The starting design was a helical minibinder of 69 residues, modeled against interferon lambda-1, an antiviral cytokine.

Target sequence: MGRFQSLSPRELDAFKKAKDALEESLSTKNWSCASRPFPRIRDLRHLQVWERPVALEAELDLTLKVLEALTDSSLGTVLDQPLRTLHLIRWELQACVRARPTAGPRPRGRLQHWLHRLQEASKKESQGCLEASVTFNLFRLLTQDLKWVASGHLRA

Starting binder sequence: NSSSSSSKSQYILLLIIALKFQILEAAYGGSPKDKKKKKKYEKLLKKVEKQLKKGNVNYDKLMKEFDEI

Here is the predicted structure of the unmutated complex.
Amino acid sequence: MGRFQSLSPRELDAFKKAKDALEESLSTKNWSCASRPFPRIRDLRHLQVWERPVALEAELDLTLKVLEALTDSSLGTVLDQPLRTLHLIRWELQACVRARPTAGPRPRGRLQHWLHRLQEASKKESQGCLEASVTFNLFRLLTQDLKWVASGHLRA
Amino acid sequence: NSSSSSSKSQYILLLIIALKFQILEAAYGGSPKDKKKKKKYEKLLKKVEKQLKKGNVNYDKLMKEFDEI
Repeated sequence: MGRFQSLSPRELDAFKKAKDALEESLSTKNWSCASRPFPRIRDLRHLQVWERPVALEAELDLTLKVLEALTDSSLGTVLDQPLRTLHLIRWELQACVRARPTAGPRPRGRLQHWLHRLQEASKKESQGCLEASVTFNLFRLLTQDLKWVASGHLRA
Repeated sequence: NSSSSSSKSQYILLLIIALKFQILEAAYGGSPKDKKKKKKYEKLLKKVEKQLKKGNVNYDKLMKEFDEI
């Protein structure tokens, strides 16, 4: 019950400010990716409904890692509140993963490939690539992907 | 079947968070279509909050409504 009252309008607006600041920072840099770190939006819908919280949690893990590395830069102030909110969301996703029955479907195939791709990108891609990828996917994760996770339980 | 009620309560927290981000995105879109979506999401958020206050949450129906917006 108390957790339902978090995420004030000010806390939510902080994400828009952070996205704008991140995009501004990227506009002055050259960056490139060898491969796409985040799977396409459509890849999430091919996962089983109970696998979607696991996939989104992994996307948030990469996002948090990249943004936390930026806290020692001029972006640190603008990222403070967004990071707190992203940790809250990850905490709630972890609770959903743990609430699944122990006899539920095991992650295989597409989920394992998806998780491996995120992990490999985190290790192999340049910081500039990762910062750009997080920046351009932040609102997709928080709107489209989160909606699919939150509403998908019905089809399980 | 016995686990369905407990499991769904964790998804209701994600539903509330997801609704708030949908409202945020629609508010910054500014089009007539965005304003219409914003109102739909706000109405659903109020419905979720009312059911939580009463302690009688119809999880499946609320999540279906969200998916259909």

The binder's first helix lay along a largely hydrophobic surface of the target. Near one end, binder Tyr11 and Leu14 met target Cys96 and its neighbors. In the middle, binder Ile17 and Ala18 rested on target Leu146, and farther along binder Phe21 packed against target Leu12, Phe15 and Leu142. The third helix reached the target's C-terminal segment, from Lys147 to Arg155. All structures and binding effects described here were computed, and none has been tested experimentally.

The first design, S9E+L13K+K20Q+D60E, was predicted to strengthen binding. Binder Gln20 kept the lysine's hydrogen bond to the backbone of target Leu7 and its packing on Leu7 and Leu12, and added contact with Ser6. A neutral amide may suit this partly nonpolar site better than a charge. Binder Lys13 touched the same residues as the leucine had, while positions 9 and 60 contributed little contact. Although binder Asp67 lost its salt bridge to target Arg155, this became the best design so far.

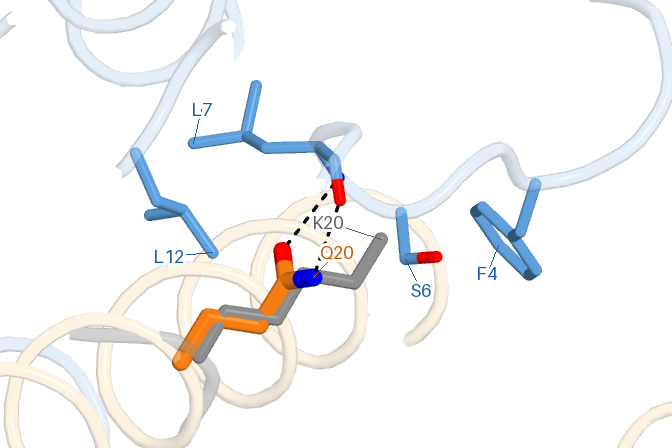
K20Q beside target Phe4, Ser6, Leu7 and Leu12, with the old side chain in gray, the new one in orange and the target in blue. Here and below, any dashes link polar atoms that lie close in one sampled model; the discussion ignores those that don't recur across predictions.

Adding L15M+L52I+D67E also strengthened predicted binding. Binder Ile52 reached target Phe4, where the leucine had made no stable contact. The longer Glu67 grazed target Leu154 as well as Lys147 and Ser151, and binder Met15 stayed at the margin. These small changes did not point to a single cause, but all three mutations were carried forward.

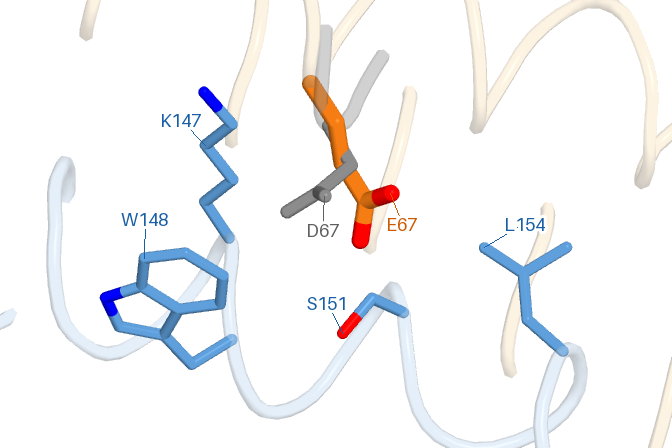
D67E near target Lys147, Trp148, Ser151 and Leu154.

M15R+A18I+I52M was predicted to weaken binding and was set aside. Binder Ile18 added target Thr143 to the alanine's contacts with Leu146 and Lys147, while binder Arg15 packed against Lys147 and Met52 still met Phe4. More contact was evidently not enough. The branched isoleucine may have crowded the helix, and the arginine brought a positive charge toward a lysine.

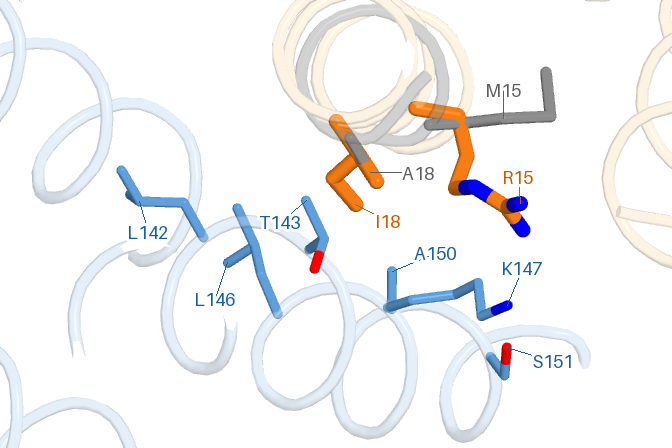
A18I and M15R with target Thr143, Leu146, Lys147 and Ala150.

With K13E+L14M+M15L+Q20Y, predicted binding weakened sharply and the binder shifted. Binder Leu14 had packed on target Leu93, Cys96, Leu146 and Ala150, but Met14 lay against Leu12, Phe139 and Leu142. Binder Glu13 paired with target Lys16, and Tyr20 hydrogen-bonded to target Glu23 instead of Leu7. The new polar contacts apparently could not make up for the original fit, and the design was dropped.

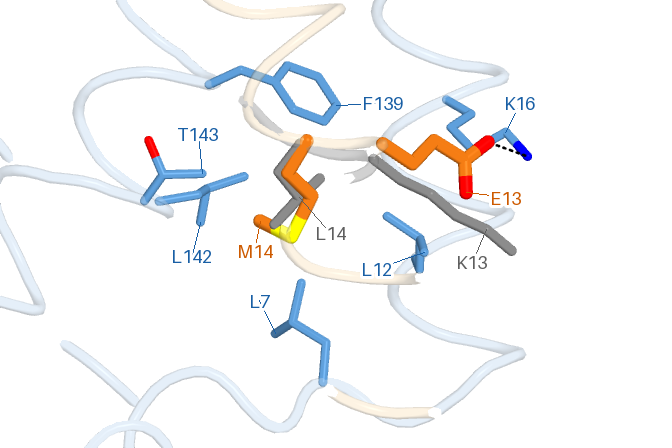
L14M and K13E near target Leu12, Lys16, Phe139 and Leu142, with the old binder laid onto the new pose.

Y11F+A18L+M63G was likewise predicted to weaken binding greatly and was not kept. Binder Phe11 retained most of the tyrosine's contacts, but Gly63 only brushed the target where methionine had packed on Lys147, Ala150, Ser151 and Leu154. Glycine also tends to destabilize helices. Binder Leu18 added bulk over target Leu146, which binder Ile17 no longer touched, so the missing hydroxyl could not be singled out.

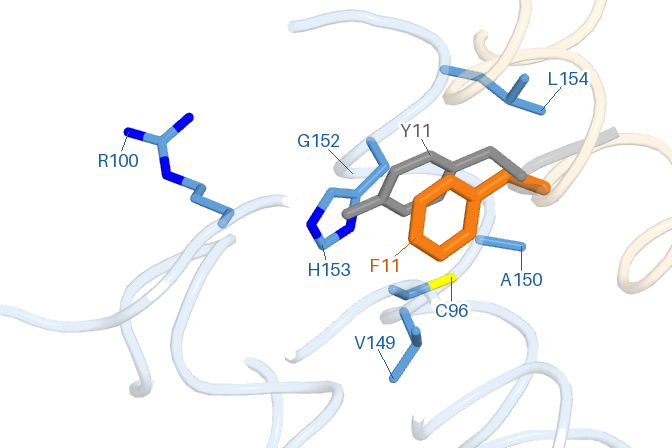
Y11F among target Cys96, Val149, Ala150, His153 and Leu154.

For Q10R+Y11M+F21L+E25V, the prediction was much weaker binding, and the mutations were discarded. The binder could not be placed reliably, so its new contacts were unknown. It had lost two aromatic rings at once, Tyr11 beside target Cys96 and His153 and Phe21 beside target Leu12 and Phe15, which plausibly loosened both ends of the helix.

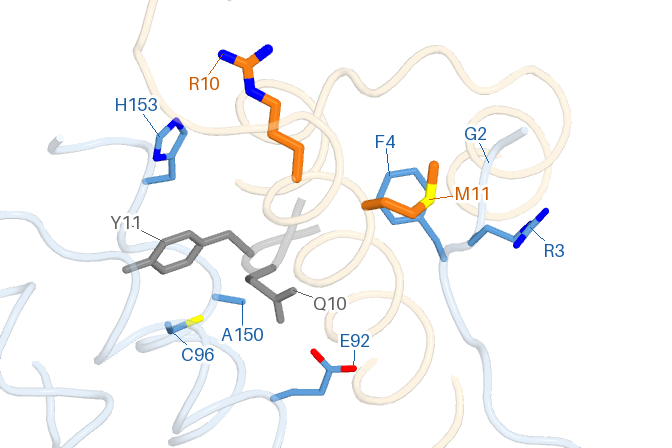
Y11M and Q10R near target Phe4, Glu92, Cys96 and His153, with the variant laid onto the earlier design's pose.

I12K+L14K+F21N was also predicted to weaken binding severely and was rejected. Again no dependable pose emerged. Binder Ile12 had made no lasting contact, but Leu14 and Phe21 had both covered hydrophobic target residues. A charge and a small amide would be expected to serve poorly there, since burying polar groups without partners is costly.

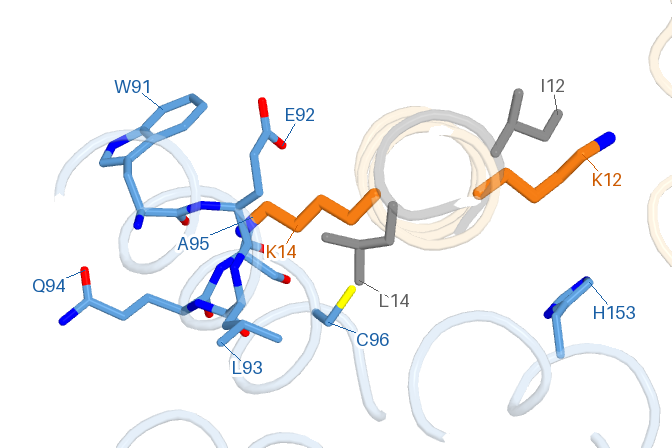
L14K and I12K near target Glu92, Leu93 and Cys96, with the variant laid onto the earlier design's pose.

A large predicted weakening followed Y11S+I12S+Q22L, so the best design so far stood. Binder Ser11 touched target His153 and Leu154 but lost the tyrosine's packing on Cys96, Val149 and Ala150, and the pose moved. Binder Ser12 hardly met the target, and Leu22 stayed on target Thr143. Serine was probably too small to fill the ring's place.

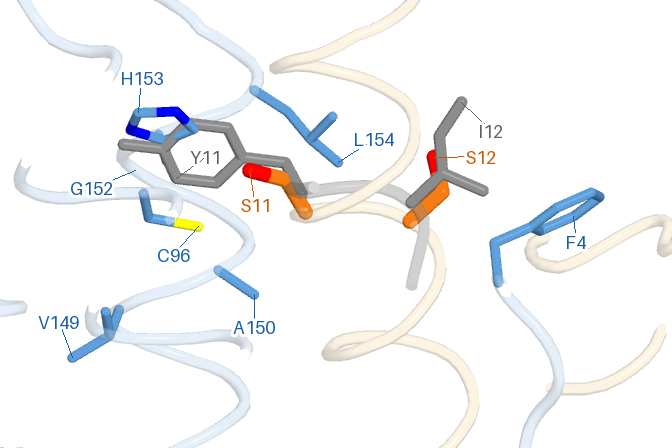
Y11S and I12S with target Cys96, Val149, His153 and Leu154.

S6P+S7E+Q22N+M63A was predicted to strengthen binding. Binder Ser7 had only grazed the target, whereas Glu7 packed on Ala99 and His153 and formed a salt bridge with Arg100. Binder Asn22 added a hydrogen bond to the backbone of target Thr143, and Pro6 made no stable contact. Binder Ala63 gave up target Lys147 and Ala150 but met Arg155, while binder Lys8 gained hydrogen bonds to the backbone of Leu154 and Ala156. The smaller residue at 63 may have let the target's tail settle closer. The four mutations together gave the new best design so far.

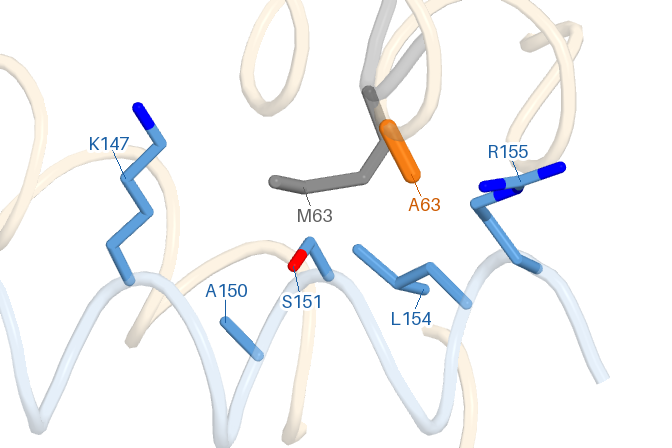
M63A beside target Lys147, Ala150, Ser151, Leu154 and Arg155.

I12V+Y28F+K64R left predicted binding essentially unchanged and was not adopted. Binder Phe28 lost the tyrosine's hydrogen bond to target Asp20 but added packing on Lys19 and Phe139. Binder Val12 packed on target Phe4 and Leu154, while Arg64 sat close to the like charge of target Arg155. Gains and losses may have canceled.

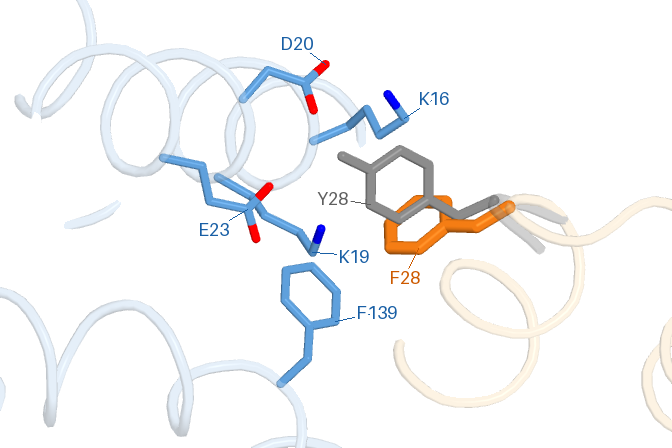
Y28F near target Lys16, Lys19, Asp20 and Phe139.

The combination E7D+A18P+F21Y+Y41N was predicted to weaken binding substantially and was abandoned. The binder's shorter Asp7 lost the salt bridge to target Arg100, and Asn41 removed only a marginal contact. Binder Tyr21 kept the ring's packing and added a hydrogen bond to the backbone of target Leu12. Pro18, however, lay in the middle of the main binding helix, where proline breaks backbone hydrogen bonding, making it a likely contributor.

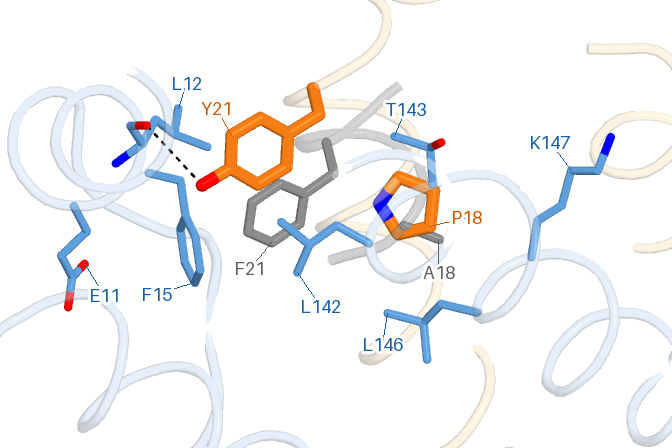
F21Y and A18P with target Leu12, Phe15, Leu142, Thr143 and Leu146.

Predicted binding weakened with A18V+Q20L+I52L, which was not retained. Binder Leu20 still packed on target Leu7 and Leu12 but could not hydrogen-bond to the Leu7 backbone, and Leu52 picked up target Met1. Binder Val18 touched more of the target than alanine had, yet neighboring Ile17 lost target Leu146, as it had alongside Leu18. This again suggested crowding.

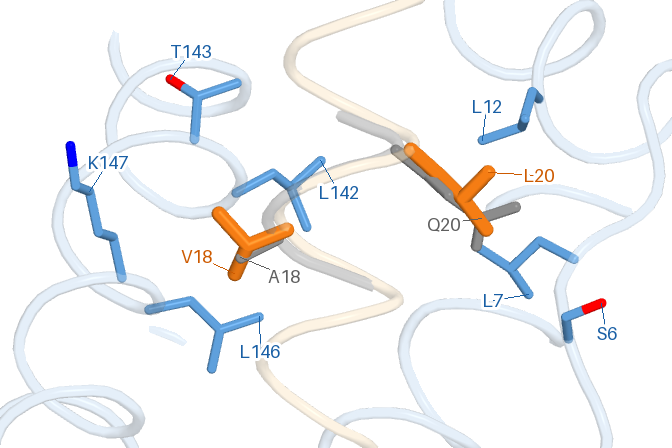
A18V and Q20L near target Ser6, Leu7, Leu12, Thr143 and Leu146.

K8R+E60S+E67P+I69M was predicted to weaken binding too, and was left behind. In the best design so far, binder Glu67 packed on target Trp148, hydrogen-bonded to Ser151 and formed a salt bridge with Arg155. Proline lost all of these, and binder Arg8 lost the hydrogen bond to target Leu154. New hydrogen bonds from the third helix, including one from Ser60 to the backbone of target Arg155, apparently did not compensate.

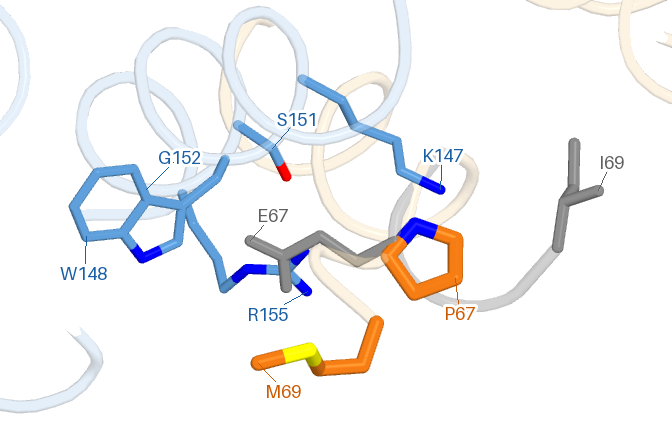
E67P and I69M near target Lys147, Trp148, Ser151 and Arg155.

A18L+Q20V+E67Y drastically weakened predicted binding and was discarded. With no trustworthy pose, the cause could only be inferred. The mutations enlarged binder position 18, removed the amide that bonded to target Leu7 and took away the charge that paired with target Arg155.

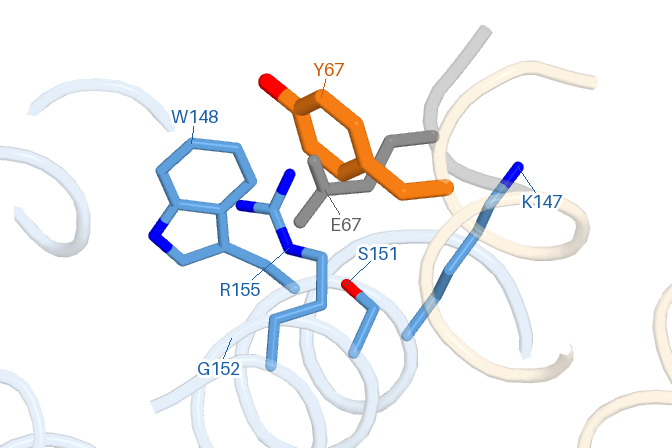
E67Y with target Lys147, Trp148, Ser151 and Arg155.

Much weaker binding was predicted for N22Q+E25N+A63W+E67D, which was also dropped. Binder positions 22 and 25 kept their contacts, which pointed to the third helix. The bulky Trp63 met target His153 and Leu154 but lost Ser151 and Arg155, and the shorter Asp67 lost both its hydrogen bond and its salt bridge. Binder Lys8 also let go of the target's tail, which the tryptophan may have displaced.

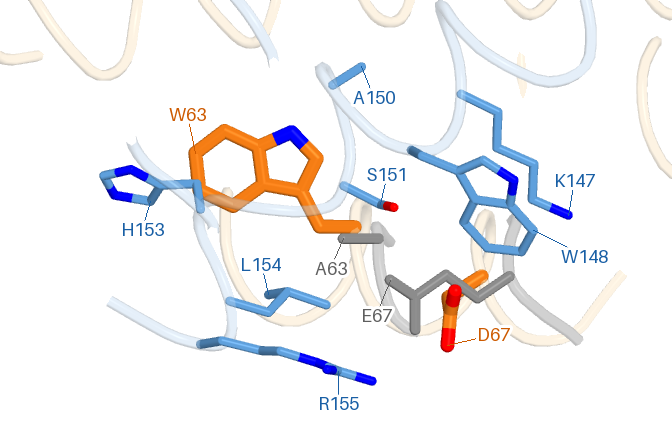
A63W and E67D near target Ser151, His153, Leu154 and Arg155.

Q10R+M15R+A18S+F21M was predicted to weaken binding markedly and was not kept. Binder Arg10 gained a salt bridge with target Glu92, but Arg15 came close to the positive charge of target Lys147. Binder Met21 lost the ring's contacts with target Leu7 and Leu12, and Ser18 put a polar group against Leu146. The poorer hydrophobic fit and the repulsion probably outweighed the new ion pair.

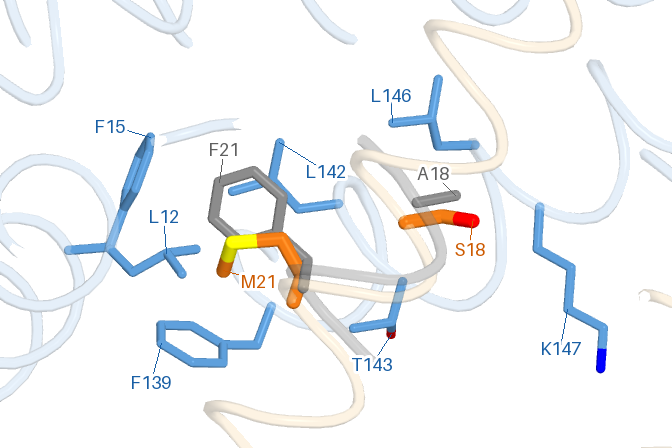
F21M and A18S with target Leu12, Phe15, Phe139, Leu142 and Leu146.

E7N+K8I+E49S made little difference to predicted binding and was not carried forward. Binder Asn7 lost the salt bridge to target Arg100, and Ile8 lost its hydrogen bonds to the tail, although both it and binder Ile12 packed on target Leu154. Position 49 had scarcely touched the target. The polar contacts at this edge thus seemed dispensable, or replaceable by packing.

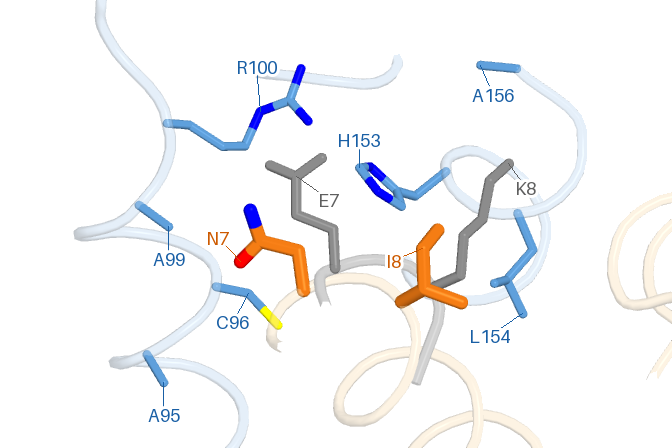
E7N and K8I near target Ala99, Arg100, His153, Leu154 and Ala156.

The best design overall combined S9E+L13K+K20Q+D60E, L15M+L52I+D67E and S6P+S7E+Q22N+M63A. It had a confidently modeled interface and was predicted to bind much more strongly than the starting design.

Final binder sequence: NSSSSPEKEQYIKLMIIALQFNILEAAYGGSPKDKKKKKKYEKLLKKVEKQIKKGNVNYEKLAKEFEEI

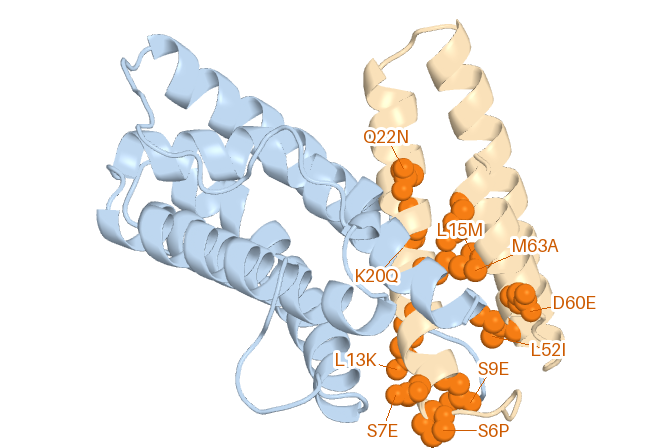
The final complex, with the target in pale blue, the binder in pale orange and the side chains that differ from the start as orange spheres.

Because mutations always came in groups, the lessons for individual positions remained inferences. The predictions favored a hydrophobic stripe on the binder's first helix: Tyr11 against target Cys96, Val149 and His153, Leu14 and Ile17 against target Leu146 and its surroundings, and Phe21 against target Leu12, Phe15 and Leu142. Alanine was favored at binder position 18, where every replacement belonged to a design with weaker predicted binding.

Around this core, the predictions favored binder Gln20 and Asn22, whose amides could bond to the target backbone at Leu7 and Thr143. At the target's tail they favored a small, helix-forming alanine at binder position 63 and a glutamate at 67, long enough to reach target Ser151 and Arg155. Binder positions 7, 8 and 28 appeared more tolerant. The changes to avoid were polar or smaller side chains in the hydrophobic stripe, bulk or proline at 18, glycine or tryptophan at 63, and a positive charge at 15 facing target Lys147.